# Designing a minibinder against a VOC family protein

The target is a VOC family protein from Clostridioides mangenotii, or possibly one domain of it. The binding site is a set of strands and adjoining loops that mixes aromatic and charged side chains.

Target sequence: MNLCWITIKVNNLEESLKFYNEVIGLNISERFNTPDGTEFAMLGKNNEAKIELIYNPNHTNVKTSEDMTIGFFVDSQEIALNIMEKNNIKVIRGPISPNPDVSFFFVKDPNGYEIQLVDKK

Starting binder: SEEERERRAAQETQRKMVAYAQALLDEVRRTGEVNDLTMDIAHNYVRFFIMARGRLKELLGGVESAESKRLSESIANIYAELNLRYVAAQQ

Predicted complex (target, then binder):
Amino acid sequence: MNLCWITIKVNNLEESLKFYNEVIGLNISERFNTPDGTEFAMLGKNNEAKIELIYNPNHTNVKTSEDMTIGFFVDSQEIALNIMEKNNIKVIRGPISPNPDVSFFFVKDPNGYEIQLVDKK
Amino acid sequence: SEEERERRAAQETQRKMVAYAQALLDEVRRTGEVNDLTMDIAHNYVRFFIMARGRLKELLGGVESAESKRLSESIANIYAELNLRYVAAQQ
């Protein structure tokens, strides 16, 4: 089995796109709208697991959970921390380096989901 | 070639997803039944369509074909009707 996508239902597509495309750096591979006002976005390269974002104008009270964490590898923890600061994104835990080979920190996405940024050296 | 095979597969996936979505809508129109499973299925068809469209556009150097545009309109309208019927059924 292979991970194919994670679907995040969102209250504001542009806010989530800014986070996952501009801040995290995932490619927007596709965007698609339907006449009822539903908006879809697929983020990720071809043959990679995707983040799918869905905005439904008829279901705007989307609930989130603190019981899920989405991890991303970063090339440099220092650069990633600077990106978070420039975008006014608060670090909620860390930075932590339990050994010389890894460091990580946590932020929240615009929907309230926990994001772990991992520098594995 | 692998690229030609991928291009044909992406085109076929787009066509299949639209055909499957239309069959789903035809069933909903006939029975009047639309529920969470219906929408899970409809969403699957849209997701696979979007991914195939994006892959085909990439293989064509960023150009969207006339067929992809026509199929996009078709599946978007199908999904919209399914979702509006679903929302109405929840009330």

Every structure here is predicted, and every statement about binding is inferred from those structures rather than measured.

At the start, binder helix 2 lies across target W5, F32 and F40, with salt bridges to target E30 and E52. Helix 3 covers target F32 through T38. Below, residues belong to the binder unless labelled as the target's. Each mutant is made from and compared with the current lead, initially the starting binder.

## The rim near target E30 and D36

G54A+S74E+L84N ranks about level with the start. A54 keeps the backbone hydrogen bond to target E30 and adds packing against it, while N84 largely gives up leucine's contact with target D36. Position 74 makes no lasting contact either way. The changes are set aside.

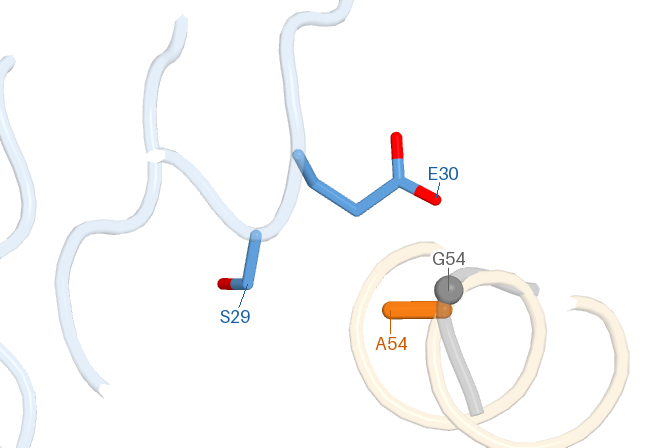
G54A beside target S29 and E30, with the old side chain gray, the new one orange and target residues blue. Each close-up shows one of several predicted models, with close polar atoms joined by dashes; the text goes by what most predictions agree on, which may be fewer bonds.

S72F+N83L is strongly disfavored by the calculation. No reliable binding pose emerges. Leucine cannot make the N83 side chain's hydrogen bond to target D36, and phenylalanine adds bulk where S72 only grazes target F32, so either change could be responsible.

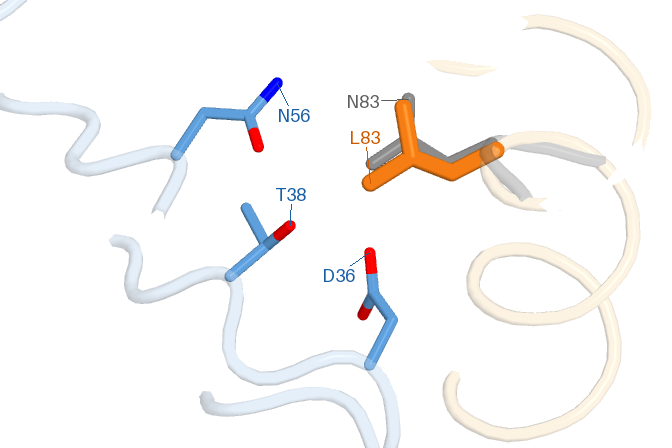
N83L, overlaid on the earlier design's pose, with target D36, T38 and N56.

G54A alone is expected to leave affinity about unchanged. The new methyl group again rests on target E30, and I50 shifts from target F40 to target M42. An added contact need not bring a gain, and glycine stays.

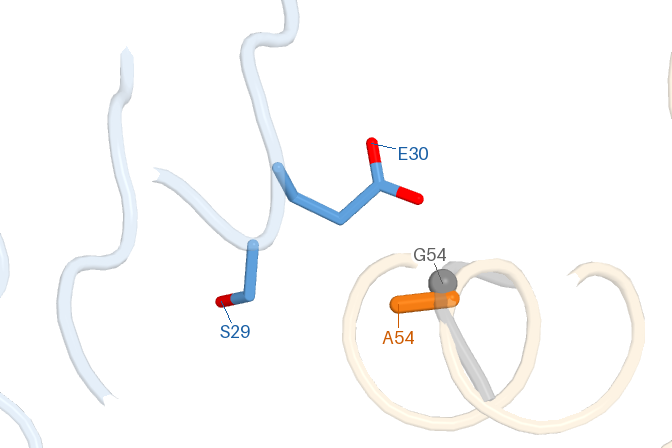
G54A with target S29 and E30.

E3K+F48L+A80S also ranks alongside the start, which remains the current lead. Position 3 does not engage the target, and leucine takes over phenylalanine's contact with target W5. S80 still sits against target P35 and D36, adding a hydrogen bond to the latter's backbone.

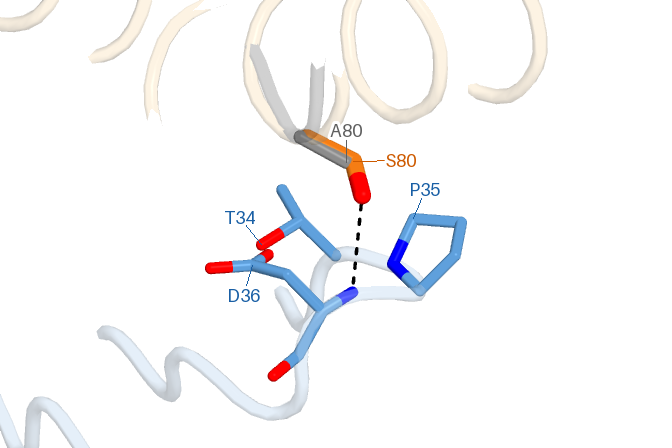
A80S with target T34, P35 and D36.

## Helix 2 across the strands

H43E+R55V is predicted to stabilize the complex and becomes the current lead. H43 lies on target F40 and I54 and hydrogen-bonds to target E52. Glutamate keeps the target I54 contact and forms a salt bridge with target K9.

Farther along, V55 settles against target N46, which arginine hardly reaches. The G54 backbone also bonds to that asparagine, K57 pairs with target E30, and I50 gains contact with target M42. Neither change can be credited separately.

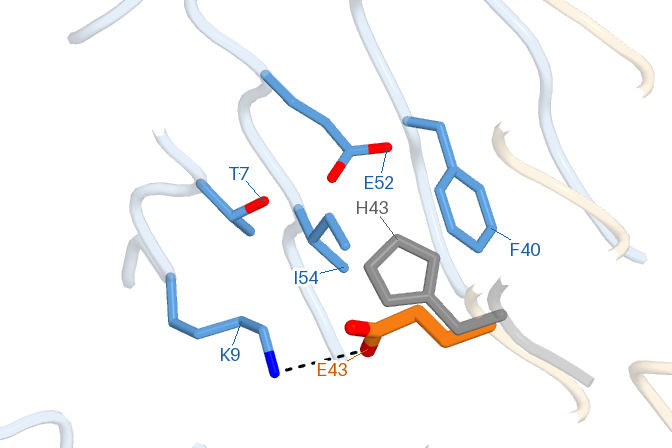
H43E among target K9, F40, E52 and I54.

E43D+V55R is expected to reduce affinity and is dropped. Aspartate keeps the charge but loses the bridge to target K9, plausibly because it is one carbon shorter. The packing and backbone bond at target N46 fade too, as does the pairing of K57 with target E30.

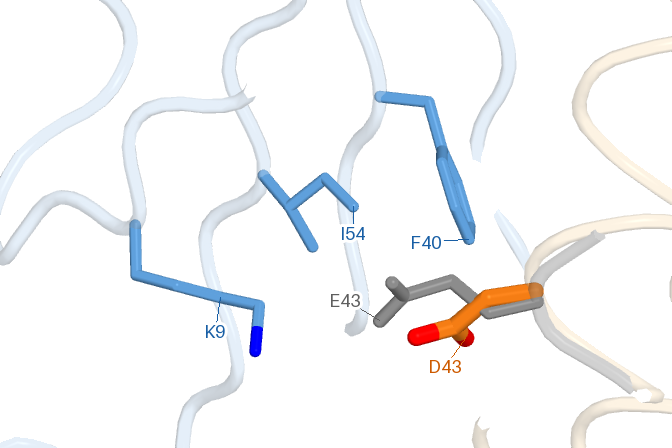
E43D with target K9, F40 and I54.

E43Q+I50K+V55T ranks far lower. The binder cannot be placed with confidence, so only the old contacts offer clues. I50 occupies a hydrophobic patch of target F32, F40 and M42, where burying a lysine would probably be costly. Glutamine also removes the charge that pairs with target K9, and threonine makes position 55 more polar.

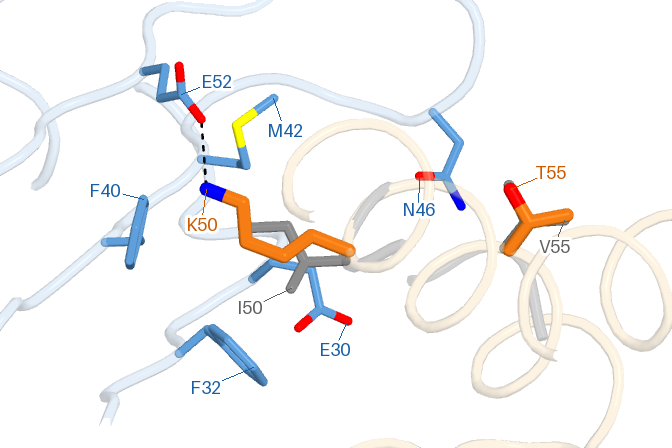
I50K and V55T with target F32, F40, M42 and N46.

## Helix 3 along the target loop

A76S+Y79K+A80H is expected to be a much weaker binder. Its pose is likewise uncertain. In the current lead, Y79 spreads its ring over target T34, T38 and F40, flanked by A76 on target F32 and T34 and A80 on target P35 and D36. Losing the ring or crowding these small positions may spoil the fit.

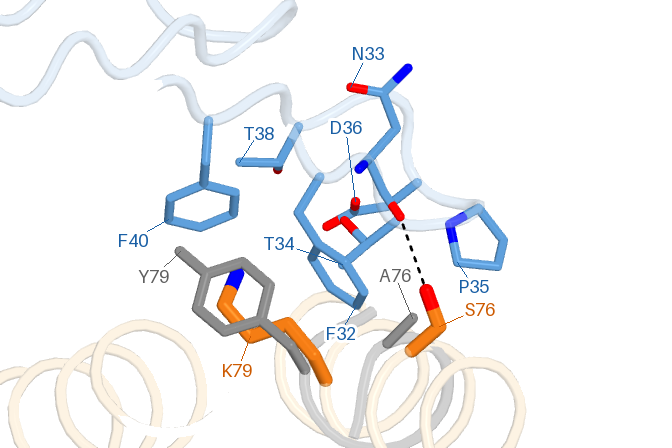
Y79K and A76S with target F32, T34, T38 and F40.

## Helix 1 and the polar contacts of helices 2 and 3

Y20D is favored by the calculation and is carried forward. Neither residue at this helix 1 position holds a contact with the target. The only new interface feature brings E43 close to the like-charged target E52, so the contacts do not explain the gain.

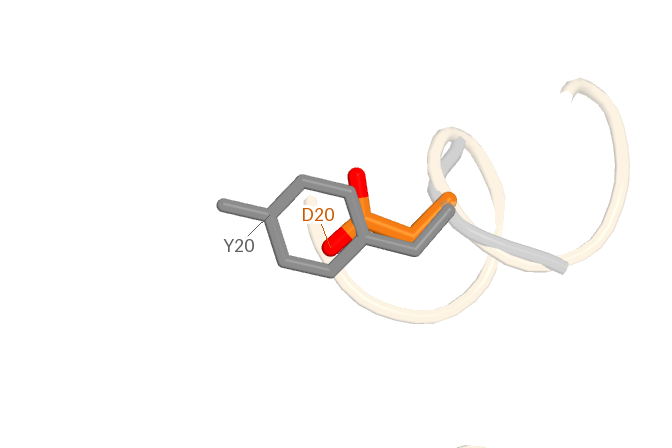
Y20D, with no target residue near enough to draw.

R47Y+E58N+N83Y is predicted to destabilize the complex greatly. Y47 lies on target W5 and M42 but cannot replace arginine's salt bridge to target E52. N58 loses glutamate's hydrogen bond to target N46. Y83 trades hydrogen bonds with target D36 and T38 for packing on target D36, N56 and P57. The new packing apparently fails to repay the lost polar interactions.

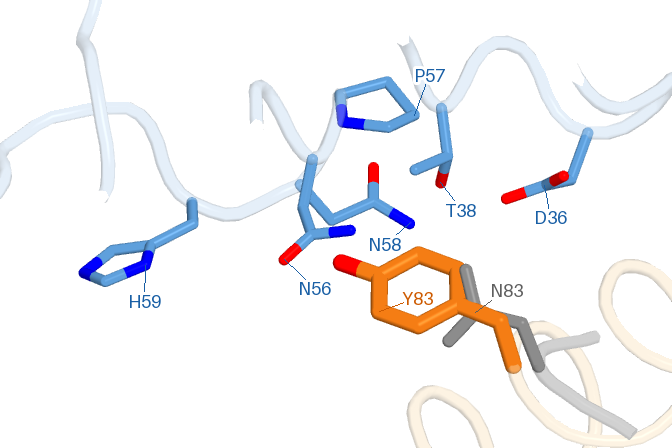
N83Y with target D36, T38, N56 and P57.

Q22R makes little difference to the ranking and is not kept. This helix 1 position has no persistent target partner before or after, although R47 gains contact with target M42, and M51 with target W5.

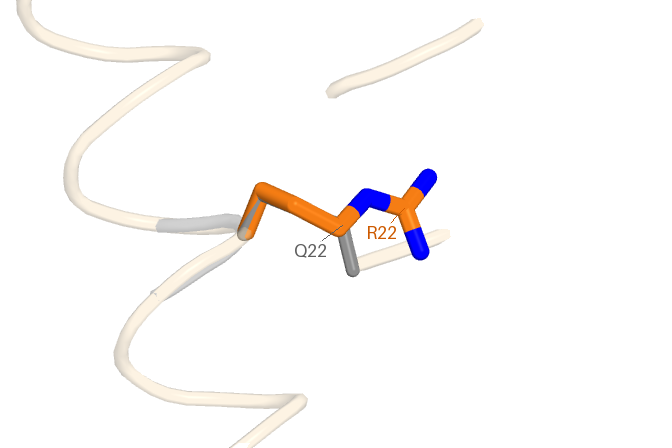
Q22R, with no target residue close enough to show.

## Position 54 beside target S29 and E30

M17Q+G54A is neither favored nor disfavored, leaving the current lead in place. Position 17 stays out of the interface. A54 preserves the backbone bonds to target E30 and N46 while nestling against target S29 and E30, and I50 now reaches target E30 as well.

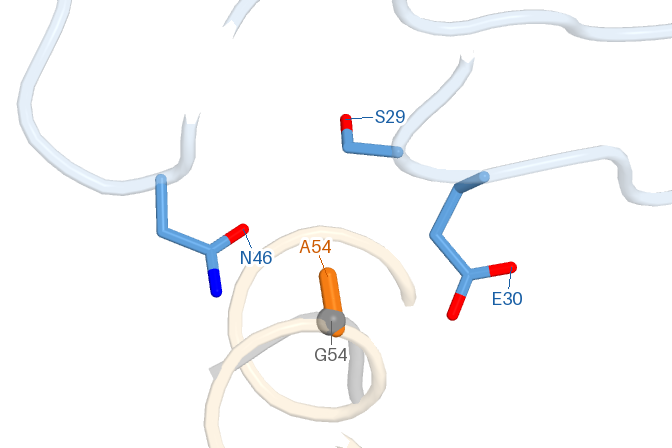
G54A with target S29, E30 and N46.

D40S+G54A+L84N is expected to enhance affinity, and all three changes enter the current lead. A54 makes the same contacts as in the previous mutant. N84 only brushes target D36, and N83 loses its hydrogen bond to target T38.

Earlier mutants containing G54A, with or without L84N, show no gain, which might point to D40S. However, position 40 has no steady contact before or after, and the backgrounds differ, so the cause remains open.

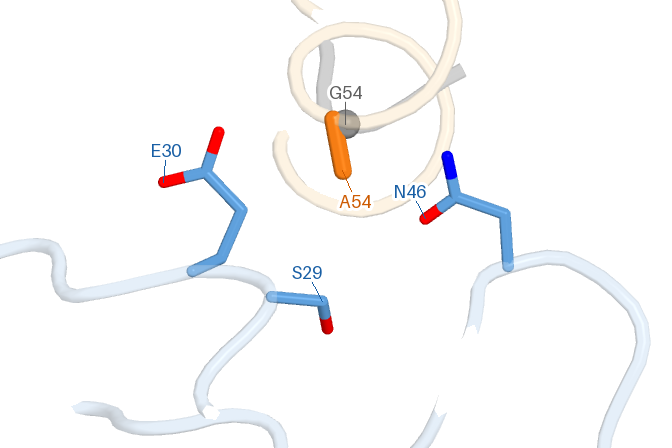
G54A next to target S29, E30 and N46.

## The center around target W5, M42 and E52

I50V ranks lower. Valine still meets target E30 and F32 but no longer reaches target M42. Because this change stands alone, it suggests that isoleucine's extra carbon usefully fills the hydrophobic patch.

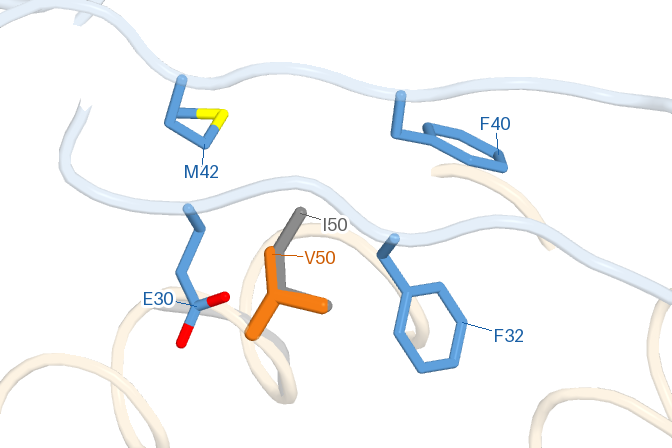
I50V with target E30, F32, F40 and M42.

R47Y+E58Y+N77F is expected to reduce affinity sharply. Y47 again exchanges the target E52 salt bridge for contact with target M42. Y58 loses the hydrogen bond to target N46, and A54 and V55 also let go of that residue. F77, like asparagine, scarcely meets target P35. Both R47Y mutants also alter position 58, so tyrosine at 47 cannot take all the blame.

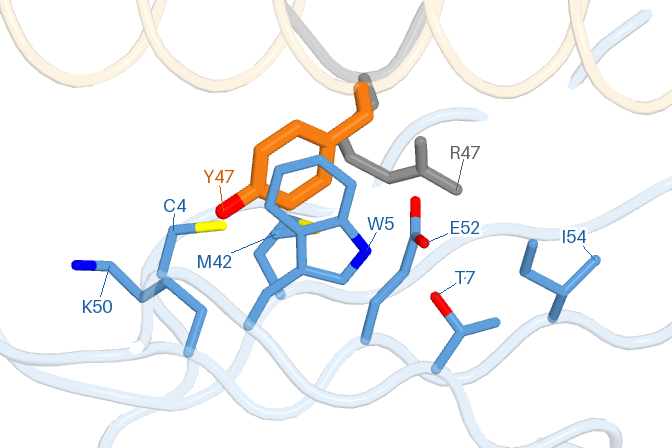
R47Y with target W5, M42 and E52.

F48L+A54G is disfavored by the calculation. L48 still contacts target W5. Glycine keeps both backbone bonds but gives up the packing on target S29 and E30, and I50 loses target E30 too. The missing methyl is a plausible cause, but G54A alone is neutral in the starting binder, so any benefit would depend on context.

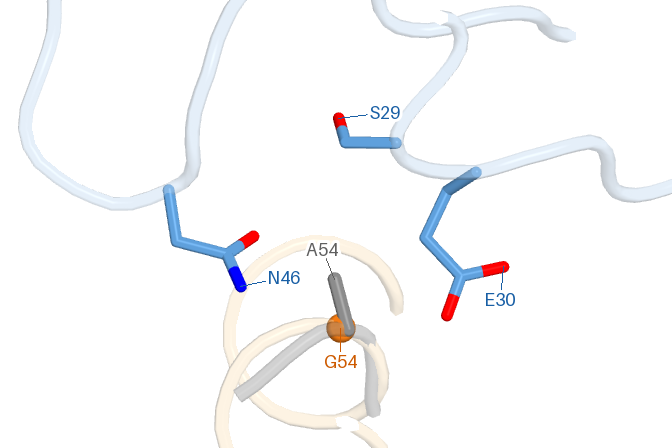
A54G with target S29, E30 and N46.

R47V is expected to be a weaker binder. Valine stays against target W5 but loses both the packing and the salt bridge with target E52. Arginine probably suits this spot because its long chain can lie on the tryptophan while its charged tip meets the glutamate.

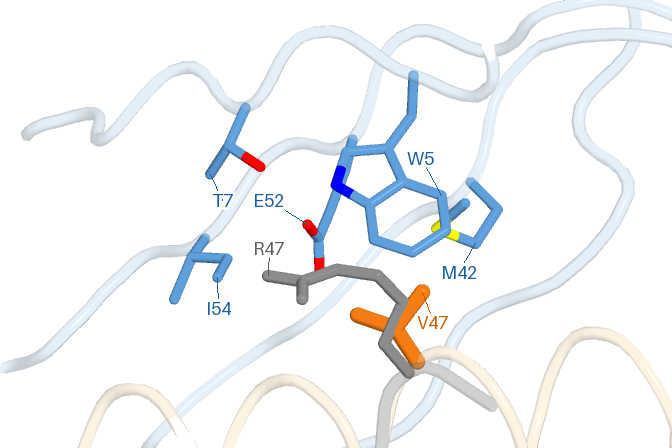
R47V with target W5, M42 and E52.

## The interface as a whole

The best design is the starting binder with Y20D+D40S+H43E+G54A+R55V+L84N. It ranks far higher than the start, and its interface is predicted with confidence.

Final binder: SEEERERRAAQETQRKMVADAQALLDEVRRTGEVNDLTMSIAENYVRFFIMARAVLKELLGGVESAESKRLSESIANIYAELNNRYVAAQQ

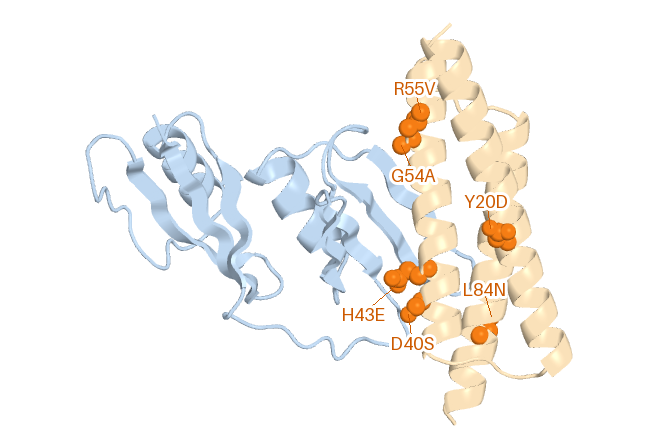
The final complex, with the target pale blue, the binder pale orange and side chains that differ from the start as orange spheres.

The predictions favor a hydrophobic center on helix 2, where V46, F48, I50 and M51 cover target W5, F32, F40 and M42. Isoleucine is preferred to valine at 50. Long charged side chains surround this center: E43 for target K9, R47 for target E52, and R53 and K57 for target E30. Small A54, compact V55 and hydrogen-bonding E58 gather around target N46.

On helix 3, the favored design keeps aromatic Y79 between small residues at 76 and 80, with N83 bonded to target D36. These preferences rest on combined changes, so they are less certain than those at 47 and 50. The predictions argue against shortening or charging position 50, removing the salt bridges at 43 and 47, and trading the rim's hydrogen bonds for bulk.